# Shaping a minibinder against a BTB domain-containing protein

The surface covered by this binder belongs to a BTB domain-containing protein from *Diplodia seriata*. It consists of a helix bearing aromatic and other nonpolar side chains, with charged residues toward either end, together with neighbouring loops and helical segments.

Target sequence, possibly one domain of the protein: MELPVTDANTFQMFVEWLYSRKLLLDPMEEELARMRMLPDLAFLYIFADNYDVPLLERDTMDAIISCAQKDYALPDSEVISHVYDNLPEDSPLCRLLAHEYARTGQALAGSPDDWPDRFVFEAFNATMRAKERRSALVRPAHDCTYHQHTTEAQKRACINR

Starting minibinder, 63 residues: MEELIKKIATGNMTEEDVKELKEFIKKSGRKALFAYLWQLLVKNPEITSEKVKEFLEFLESHR

Co-folded model of the target and the binder:
């Protein structure tokens, strides 16, 4: 069996999760964590999808939501493009990232060509919906909004946890 | 390009402005238009969704 190329940092995070079942250990300085954690978790989310590790996928999404709630720095265009290149078009992570850019109003650095079509359209649409409602976009919550469930039993287990 | 889109989105467009925008879309694609339009909305709270819808509807009618 031939495995996809996995960044060493991503694999280390996976191993640490296997032993501790935690992703938001504070092994680095606070400022570095605020800049690096969301990109690192995005790569781990892709890893979980590639290897079909549903518990890691859910735990990684929950960690991403926690980081977003703390206003950690959002990934740049290179990371966003990588996410969109490696996940399905309806992926919860793709939705979350576009919605967080729209919510925070963060400018798109560089050229529009550096950003995926679906990301730009989703962020634009989210901004338009917020203006129509005359309300701010809501911070992500710890619920099933950004989770994927393949069975009804998984969904009920997630809701009841 | 941001200034041109802002001018048009606020209703101050001329035939020359529309022609320039059409050439931009042909050259750069619809993603670039929406990226600049999104950034315009973020930077200018006074611009309403209604104005943006009018702008997009106008572009559709003048393809």
């Amino acid at each position: 069996m031939e495995l996809p190329v996995t960044d060493a940092n991503t694999f280390q995070m996976f191993v640490e999760w296997l032993y501790s079942r935690k992703l938001l250990l504070d092994p680095m300085e606070e400022e570095l964590a605020r800049m690096r954690m969301l990109p690192d978790l995005a790569f781990l989310y892709i890893f979980a999808d590639n290897y079909d590790v549903p518990l890691l996928e859910r735990d990684t999404m929950d960690a991403i939501i926690s980081c977003a709630q703390k206003d950690y720095a959002l990934p740049d265009s290179e990371v966003i493009s990588h996410v969109y290149d490696n996940l399905p078009e309806d992926s919860p992570l793709c939705r979350l990232l576009a919605h967080e850019y729209a919510r925070t109003g963060q400018a798109l650095a560089g050229s529009p060509d550096d950003w995926p079509d679906r990301f730009v359209f989703e962020a634009f649409n989210a901004t338009m919906r917020a203006k129509e409602r005359r309300s701010a976009l809501v911070r992500p919550a710890h619920d099933c909004t950004y989770h994927q469930h393949t069975t009804e039993a998984q969904k009920r287990a997630c809701i009841n946890r | 390009m941001e200034e041109l889109i802002k001018k048009i989105a606020t209703g101050n467009m001329t035939e020359e402005d529309v022609k320039e925008l059409k050439e931009f879309i042909k050259k750069s694609g619809r993603k670039a238009l929406f990226a600049y339009l999104w950034q315009l909305l973020v930077k200018n709270p006074e611009i309403t969704s209604e104005k943006v819808k009018e702008f997009l509807e106008f572009l559709e009618s003048h393809r």

Binder helix 3 runs across target P112, L108, V120, F121 and F124. The loop after it meets target K131, and helix 4 reaches target M128 and E132. All structures here are predictions, and effects on binding come from scoring their interfaces, not from measurement.

Each round applies one or more swaps to the running best, initially the starting design. Swaps always refer to binder residues.

## Round 1: Q39N

Shortening glutamine to asparagine in helix 3 leaves predicted binding about the same. Both amides lie against target A107 and L108 and hydrogen-bond to the L108 backbone, although binder L41 loses touch with target M128. The starting design stays.

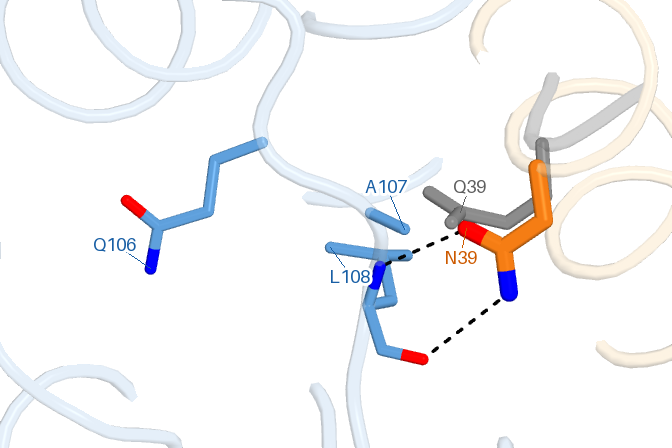
Q39N beside target Q106, A107 and L108, with the old side chain gray, the new one orange and target residues blue. Here and below, any dashes link polar atoms that lie close in one sampled model; a bond that most other predictions lack is treated as absent in the text.

## Round 2: K31R + W38L + V52F

This triple swap comes out far behind in the prediction and is dropped. Originally, binder K31 forms a salt bridge with target D117, W38 sits among target Y101, A102, L108, A123, F124 and T127, and binder V52 meets target F124 and M128. The variant cannot be placed reliably, so its contacts are unknown, and no single swap can be blamed.

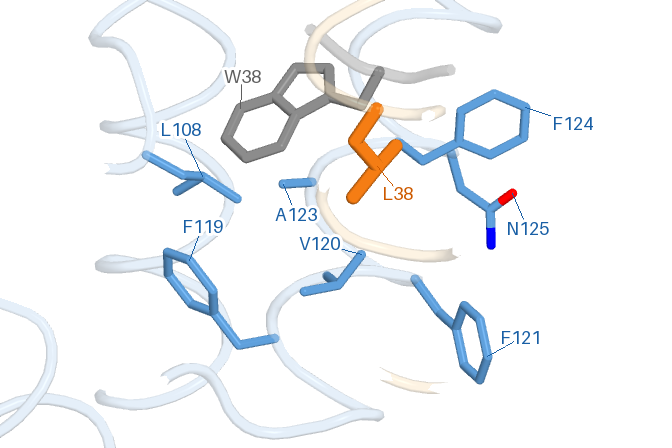
W38L laid onto the earlier design's pose, near target L108, V120, A123 and F124.

## Round 3: W38F

With phenylalanine at position 38, predicted binding is stronger. The ring keeps tryptophan's contacts with target Y101, A102, L108, A123 and F124 but gives up T127, hydrogen bond included. A smaller aromatic group may fit this mostly nonpolar pocket well enough to outweigh that loss. W38F enters the running best.

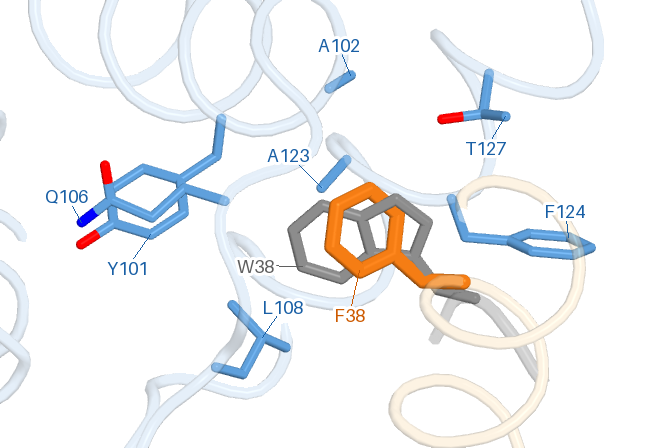
W38F among target Y101, A102, L108, A123, F124 and T127.

## Round 4: L37M

Methionine in place of this helix 3 leucine is about level by the score. Either side chain rests against target F124, suggesting that both supply enough nonpolar surface for the ring. L37 stays.

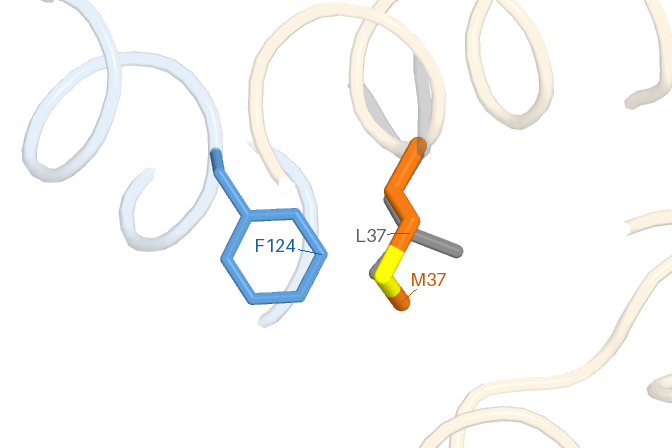
L37M next to target F124.

## Round 5: K31L

K31L is predicted to destabilize the complex greatly and is discarded. The lysine, early in helix 3, pairs with target D117, hydrogen-bonds to the W115 backbone and leans on V120. With leucine, the model finds no dependable binding arrangement. Leucine offers neither a charge nor a side-chain donor, so those polar links probably help to position the binder.

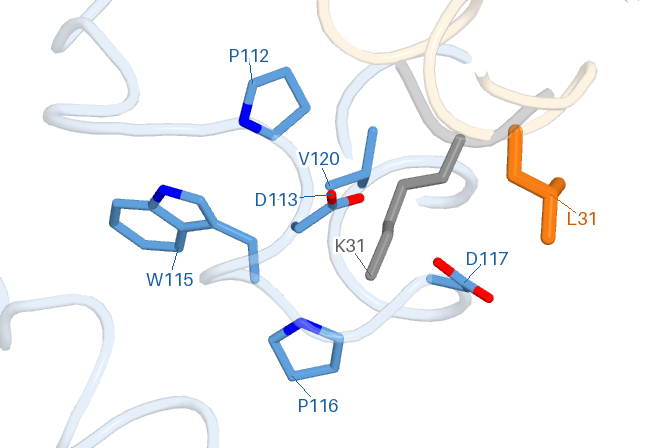
K31L near target P112, W115, D117 and V120.

## Round 6: F34I + L37V + V42A

Shrinking these three helix 3 residues gives a design that is far inferior by the score. Binder I34 still meets target F121 and F124, but V37 only grazes F124, and A42 only skims target A102, G105 and T127. The backbone hydrogen bond from binder P45 to target K131 gives way to one from binder L41, which loses target M128. Thinner nonpolar coverage is a plausible collective cause, and none of the swaps is kept.

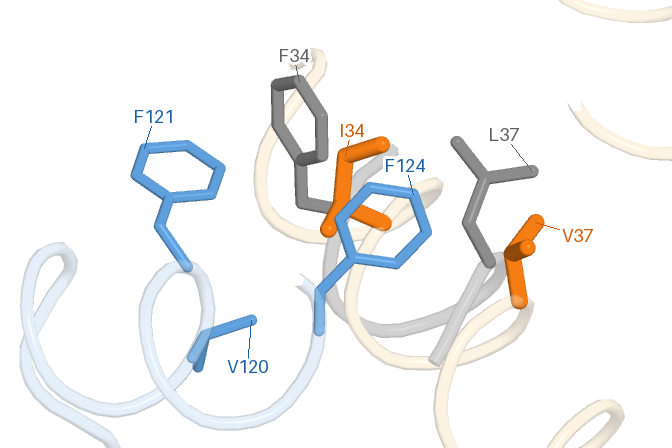
F34I and L37V facing target V120, F121 and F124.

## Round 7: K6Y + S49A + E54D

The predicted effect of these swaps is roughly neutral. Binder positions 6, in helix 1, and 54, in helix 4, have no lasting contact with the target before or after. Binder A49 keeps serine's contact with target M128 and adds K131, without a net benefit. The running best is unchanged.

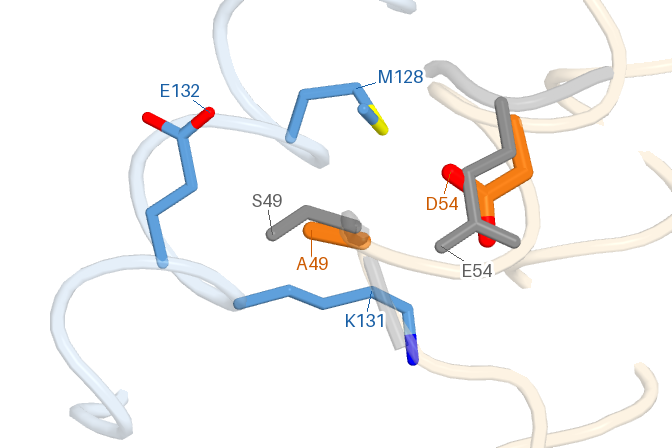
S49A and E54D with target M128, K131 and E132.

## Round 8: L41I + I47W

Predicted binding is weaker with this pair, which is set aside. Binder L41 spans target F124, T127, M128 and K131, whereas isoleucine reaches only F124 and K131. Binder S49 also loses M128. Loop position 47 bonds to target K131 through its backbone with either side chain. Isoleucine's earlier branching may suit helix 3 poorly, though the bulky tryptophan could also contribute.

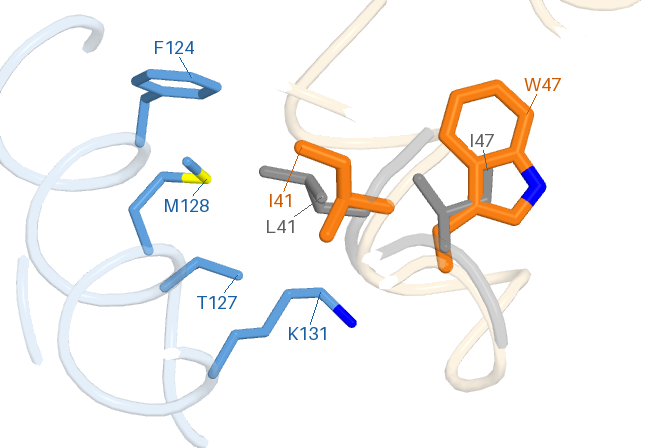
L41I and I47W near target F124, T127, M128 and K131.

## Round 9: L56A

Trimming this helix 4 leucine to alanine has a strongly negative predicted effect. L56 only brushes target F124, and losing so faint a contact hardly explains the result. The leucine may instead support the binder's own core. It remains in place.

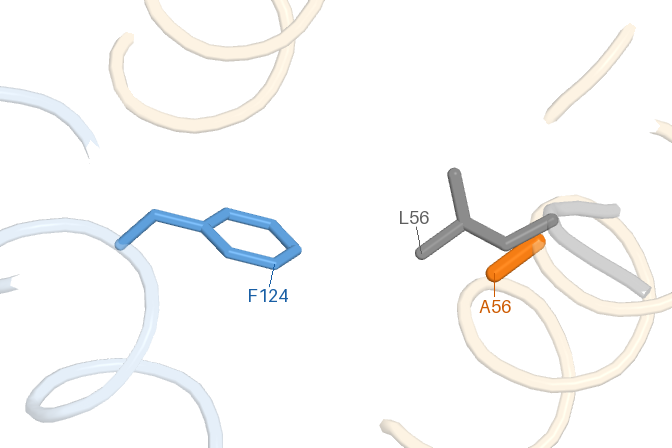
L56A and target F124.

## Round 10: Q39N

Made on the design carrying F38, Q39N comes out ahead in the prediction and is adopted. Asparagine preserves the hydrogen bond to the target L108 backbone and picks up A107. Elsewhere, binder A35, F38 and V42 gain contacts with target V120, T127 and A107, respectively.

Only position 38 distinguishes this from the neutral result in round 1. Perhaps the shorter amide lets helix 3 settle closer once the neighbouring ring is smaller too.

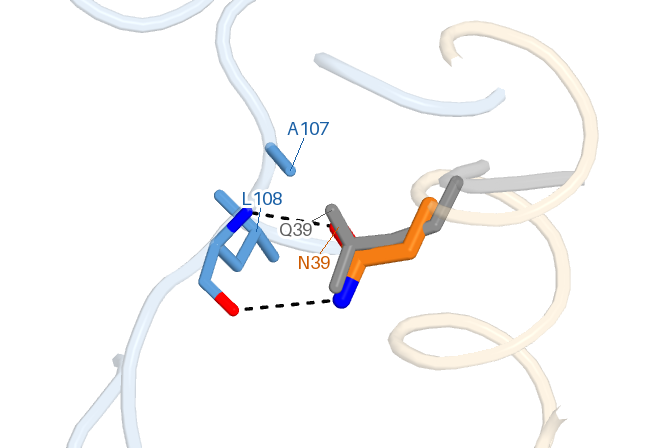
Q39N alongside target A107 and L108.

## Round 11: A32I + F34W + K43Q

These helix 3 swaps are inferior by the score and are not retained. Each position keeps its target partners: P112 for 32, F121 and F124 for 34, and a glancing touch of A107 for 43. However, binder A35 loses target V120, hinting that added bulk at 32 or 34 lifts the helix.

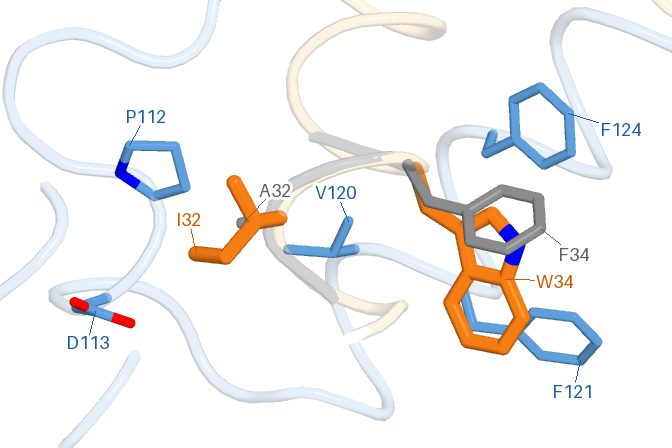
F34W and A32I near target P112, V120, F121 and F124.

## Round 12: S61A

S61A makes essentially no difference to predicted binding. Near the end of helix 4, neither serine nor alanine steadily engages the target, which fits the neutral result. Serine stays.

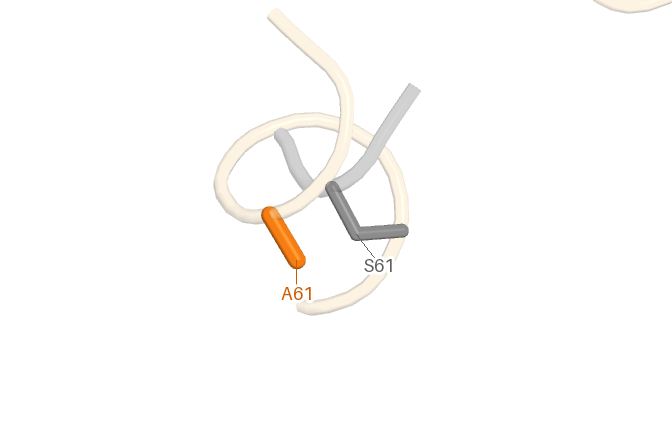
S61A, with no target residue close enough to draw.

## Round 13: K31L + N39Q + I47P

Predicted binding is much weaker for this combination, and it is rejected. No trustworthy placement emerges, so the new contacts cannot be read. Beforehand, binder K31 links to target D117 and the P112 and W115 backbones, while binder N39 and I47 bond to target L108 and K131, respectively. Round 5 suggests K31L could suffice, but reversing Q39N and stiffening the loop with proline may add to the cost.

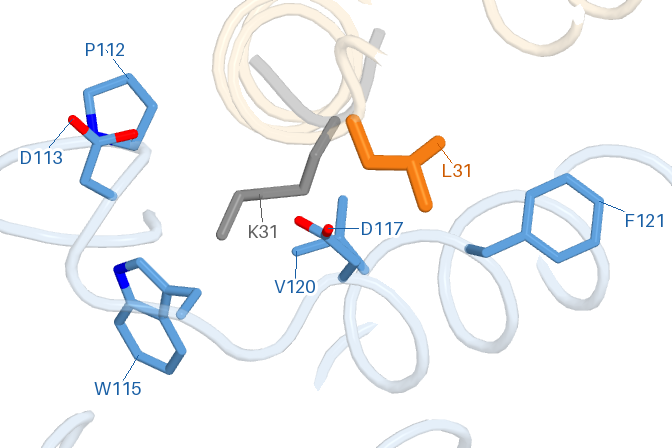
K31L with target P112, W115, D117, V120 and F121.

## Round 14: A9L + K43N + S49A

Together these swaps are predicted to stabilize the complex, and all three join the running best. In helix 4, A49 touches target K131 and E132 as well as the M128 that serine reached. Binder position 9 has no steady target partner, and 43 still only grazes target A107. S49A makes the visible difference, but it was also in the neutral round 7, so the credit belongs to the group.

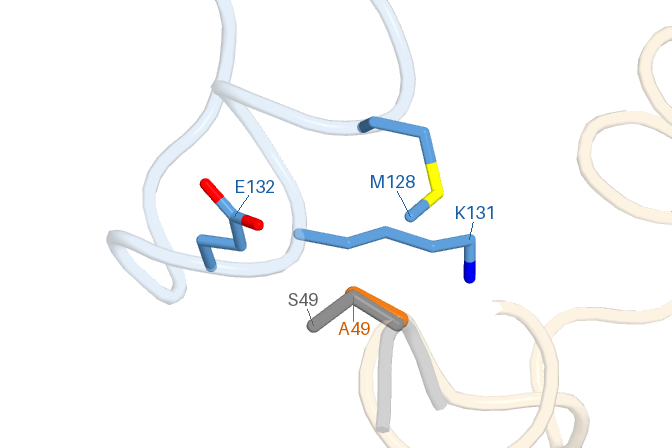
S49A beside target M128, K131 and E132.

## Round 15: K53Y

Tyrosine at this helix 4 position roughly ties with lysine in the prediction. It still lies against target M128 and E132, replacing the salt bridge to E132 with a hydrogen bond. Binder L41 and A49 lose M128, and A49 also loses E132. The charge seems dispensable here, but K53 stays.

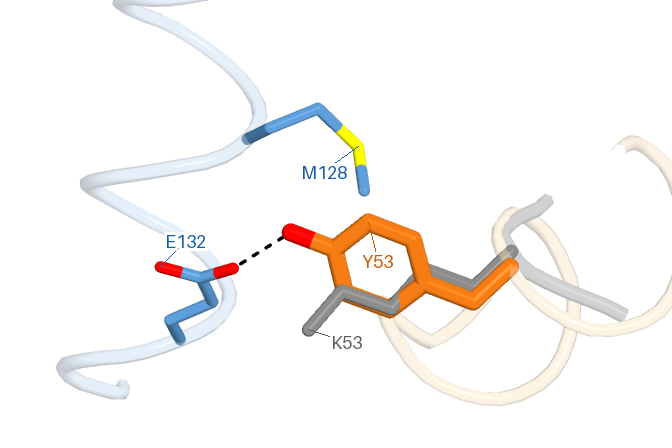
K53Y facing target M128 and E132.

## Round 16: V42Y + L56E

The predicted effect of this pair is negative, so neither swap is kept. Binder Y42 adds target Q106 to valine's G105 and A107, and binder K31 gains target F121, while binder L41 and A49 lose target M128. Like leucine, E56 just brushes target F124. A charge at a possible core position could be costly, although its effect cannot be separated from the tyrosine's.

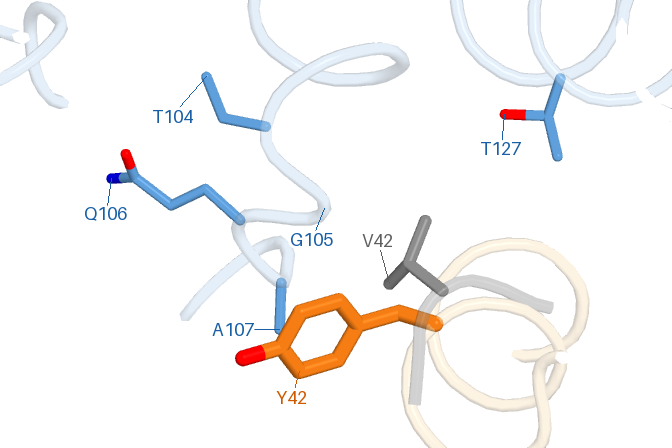
V42Y near target G105, Q106 and A107.

## Round 17: F38W + L56Y

With these two larger side chains, the design falls far behind in the prediction. Binder W38 keeps the pocket contacts and adds a hydrogen bond to the target Q106 backbone, but binder K31, N39 and L41 lose packing against target P112, L108 and M128, respectively. Y56 has no lasting target contact. Crowding in the pocket, within the binder, or both may be responsible. F38 and L56 remain.

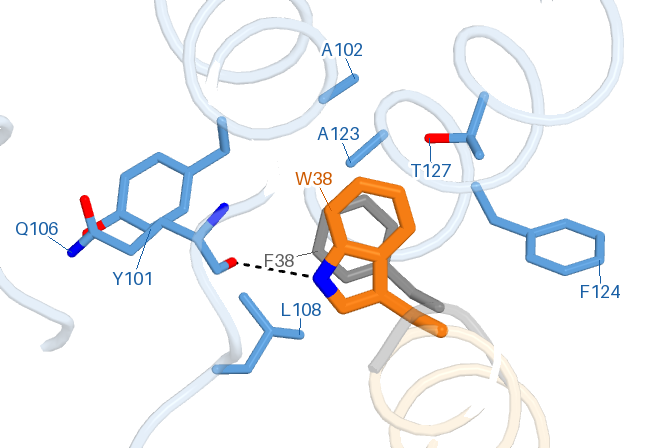
F38W among target Y101, A102, Q106, L108, A123 and T127.

## Round 18: M13H + L33F

This pair is superior by the score and is carried forward. Neither loop position 13 nor helix 3 position 33 steadily touches the target, before or after, and binder L41 and A49 lose target M128. The contacts do not explain the gain; an effect on the binder's own fold is possible.

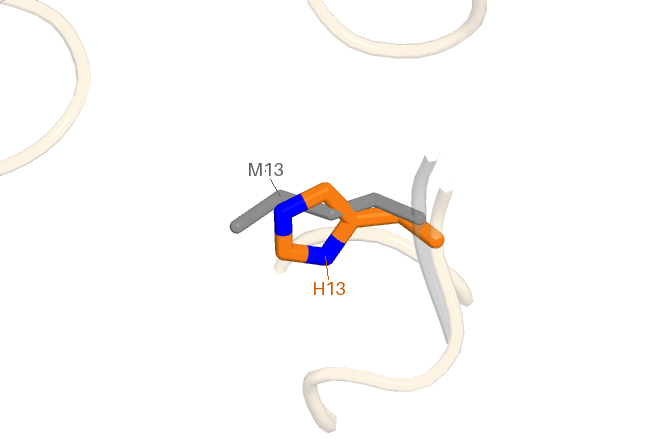
M13H, with no target residue near enough to show.

## A9L + M13H + L33F + W38F + Q39N + K43N + S49A

The design from round 18 is the overall best. It comes out far ahead of the start in the prediction, and its interface is modelled with confidence.

Final sequence: MEELIKKILTGNHTEEDVKELKEFIKKSGRKAFFAYLFNLLVNNPEITAEKVKEFLEFLESHR

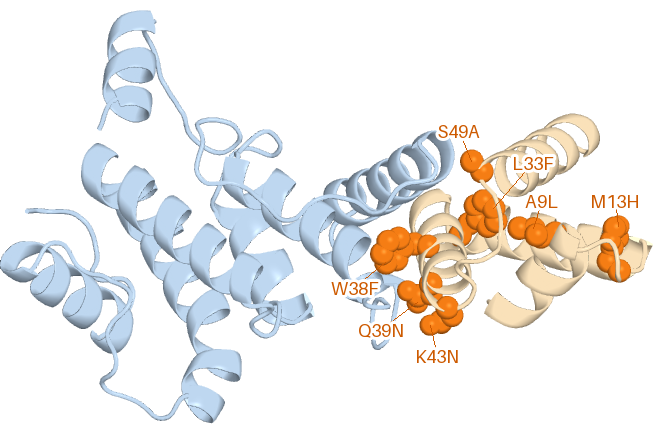
The whole final complex, with the target pale blue, the binder pale orange and side chains that differ from the start as orange spheres.

## What this target wants from a binder

Binder helix 3 carries most of the interface. The predictions favor lysine at 31, where it reaches target D117 and nearby backbone carbonyls. They prefer phenylalanine to tryptophan at 38, in the pocket around target Y101, L108 and A123. With that ring in place, they favor asparagine at 39, bonded to the target L108 backbone.

Nonpolar binder residues F34, L37, L41 and V52 cover target F124 and its neighbours, with methionine tolerated at 37, while binder V42 covers the target loop at G105 and A107. The backbones of binder P45 and I47 hold target K131. In helix 4, a small A49 sits beside target K131 and E132, and binder E50 and K53 form salt bridges with target R134 and E132, respectively, although tyrosine does about as well at 53.

The predictions argue against replacing K31 with leucine or cutting L56 down to alanine, even though L56 hardly meets the target. With less certainty, because the swaps came in groups, they also disfavor shrinking 34, 37 and 42 together, enlarging 32 and 34, pairing isoleucine at 41 with tryptophan at 47, and putting a charged or bulky residue at 56.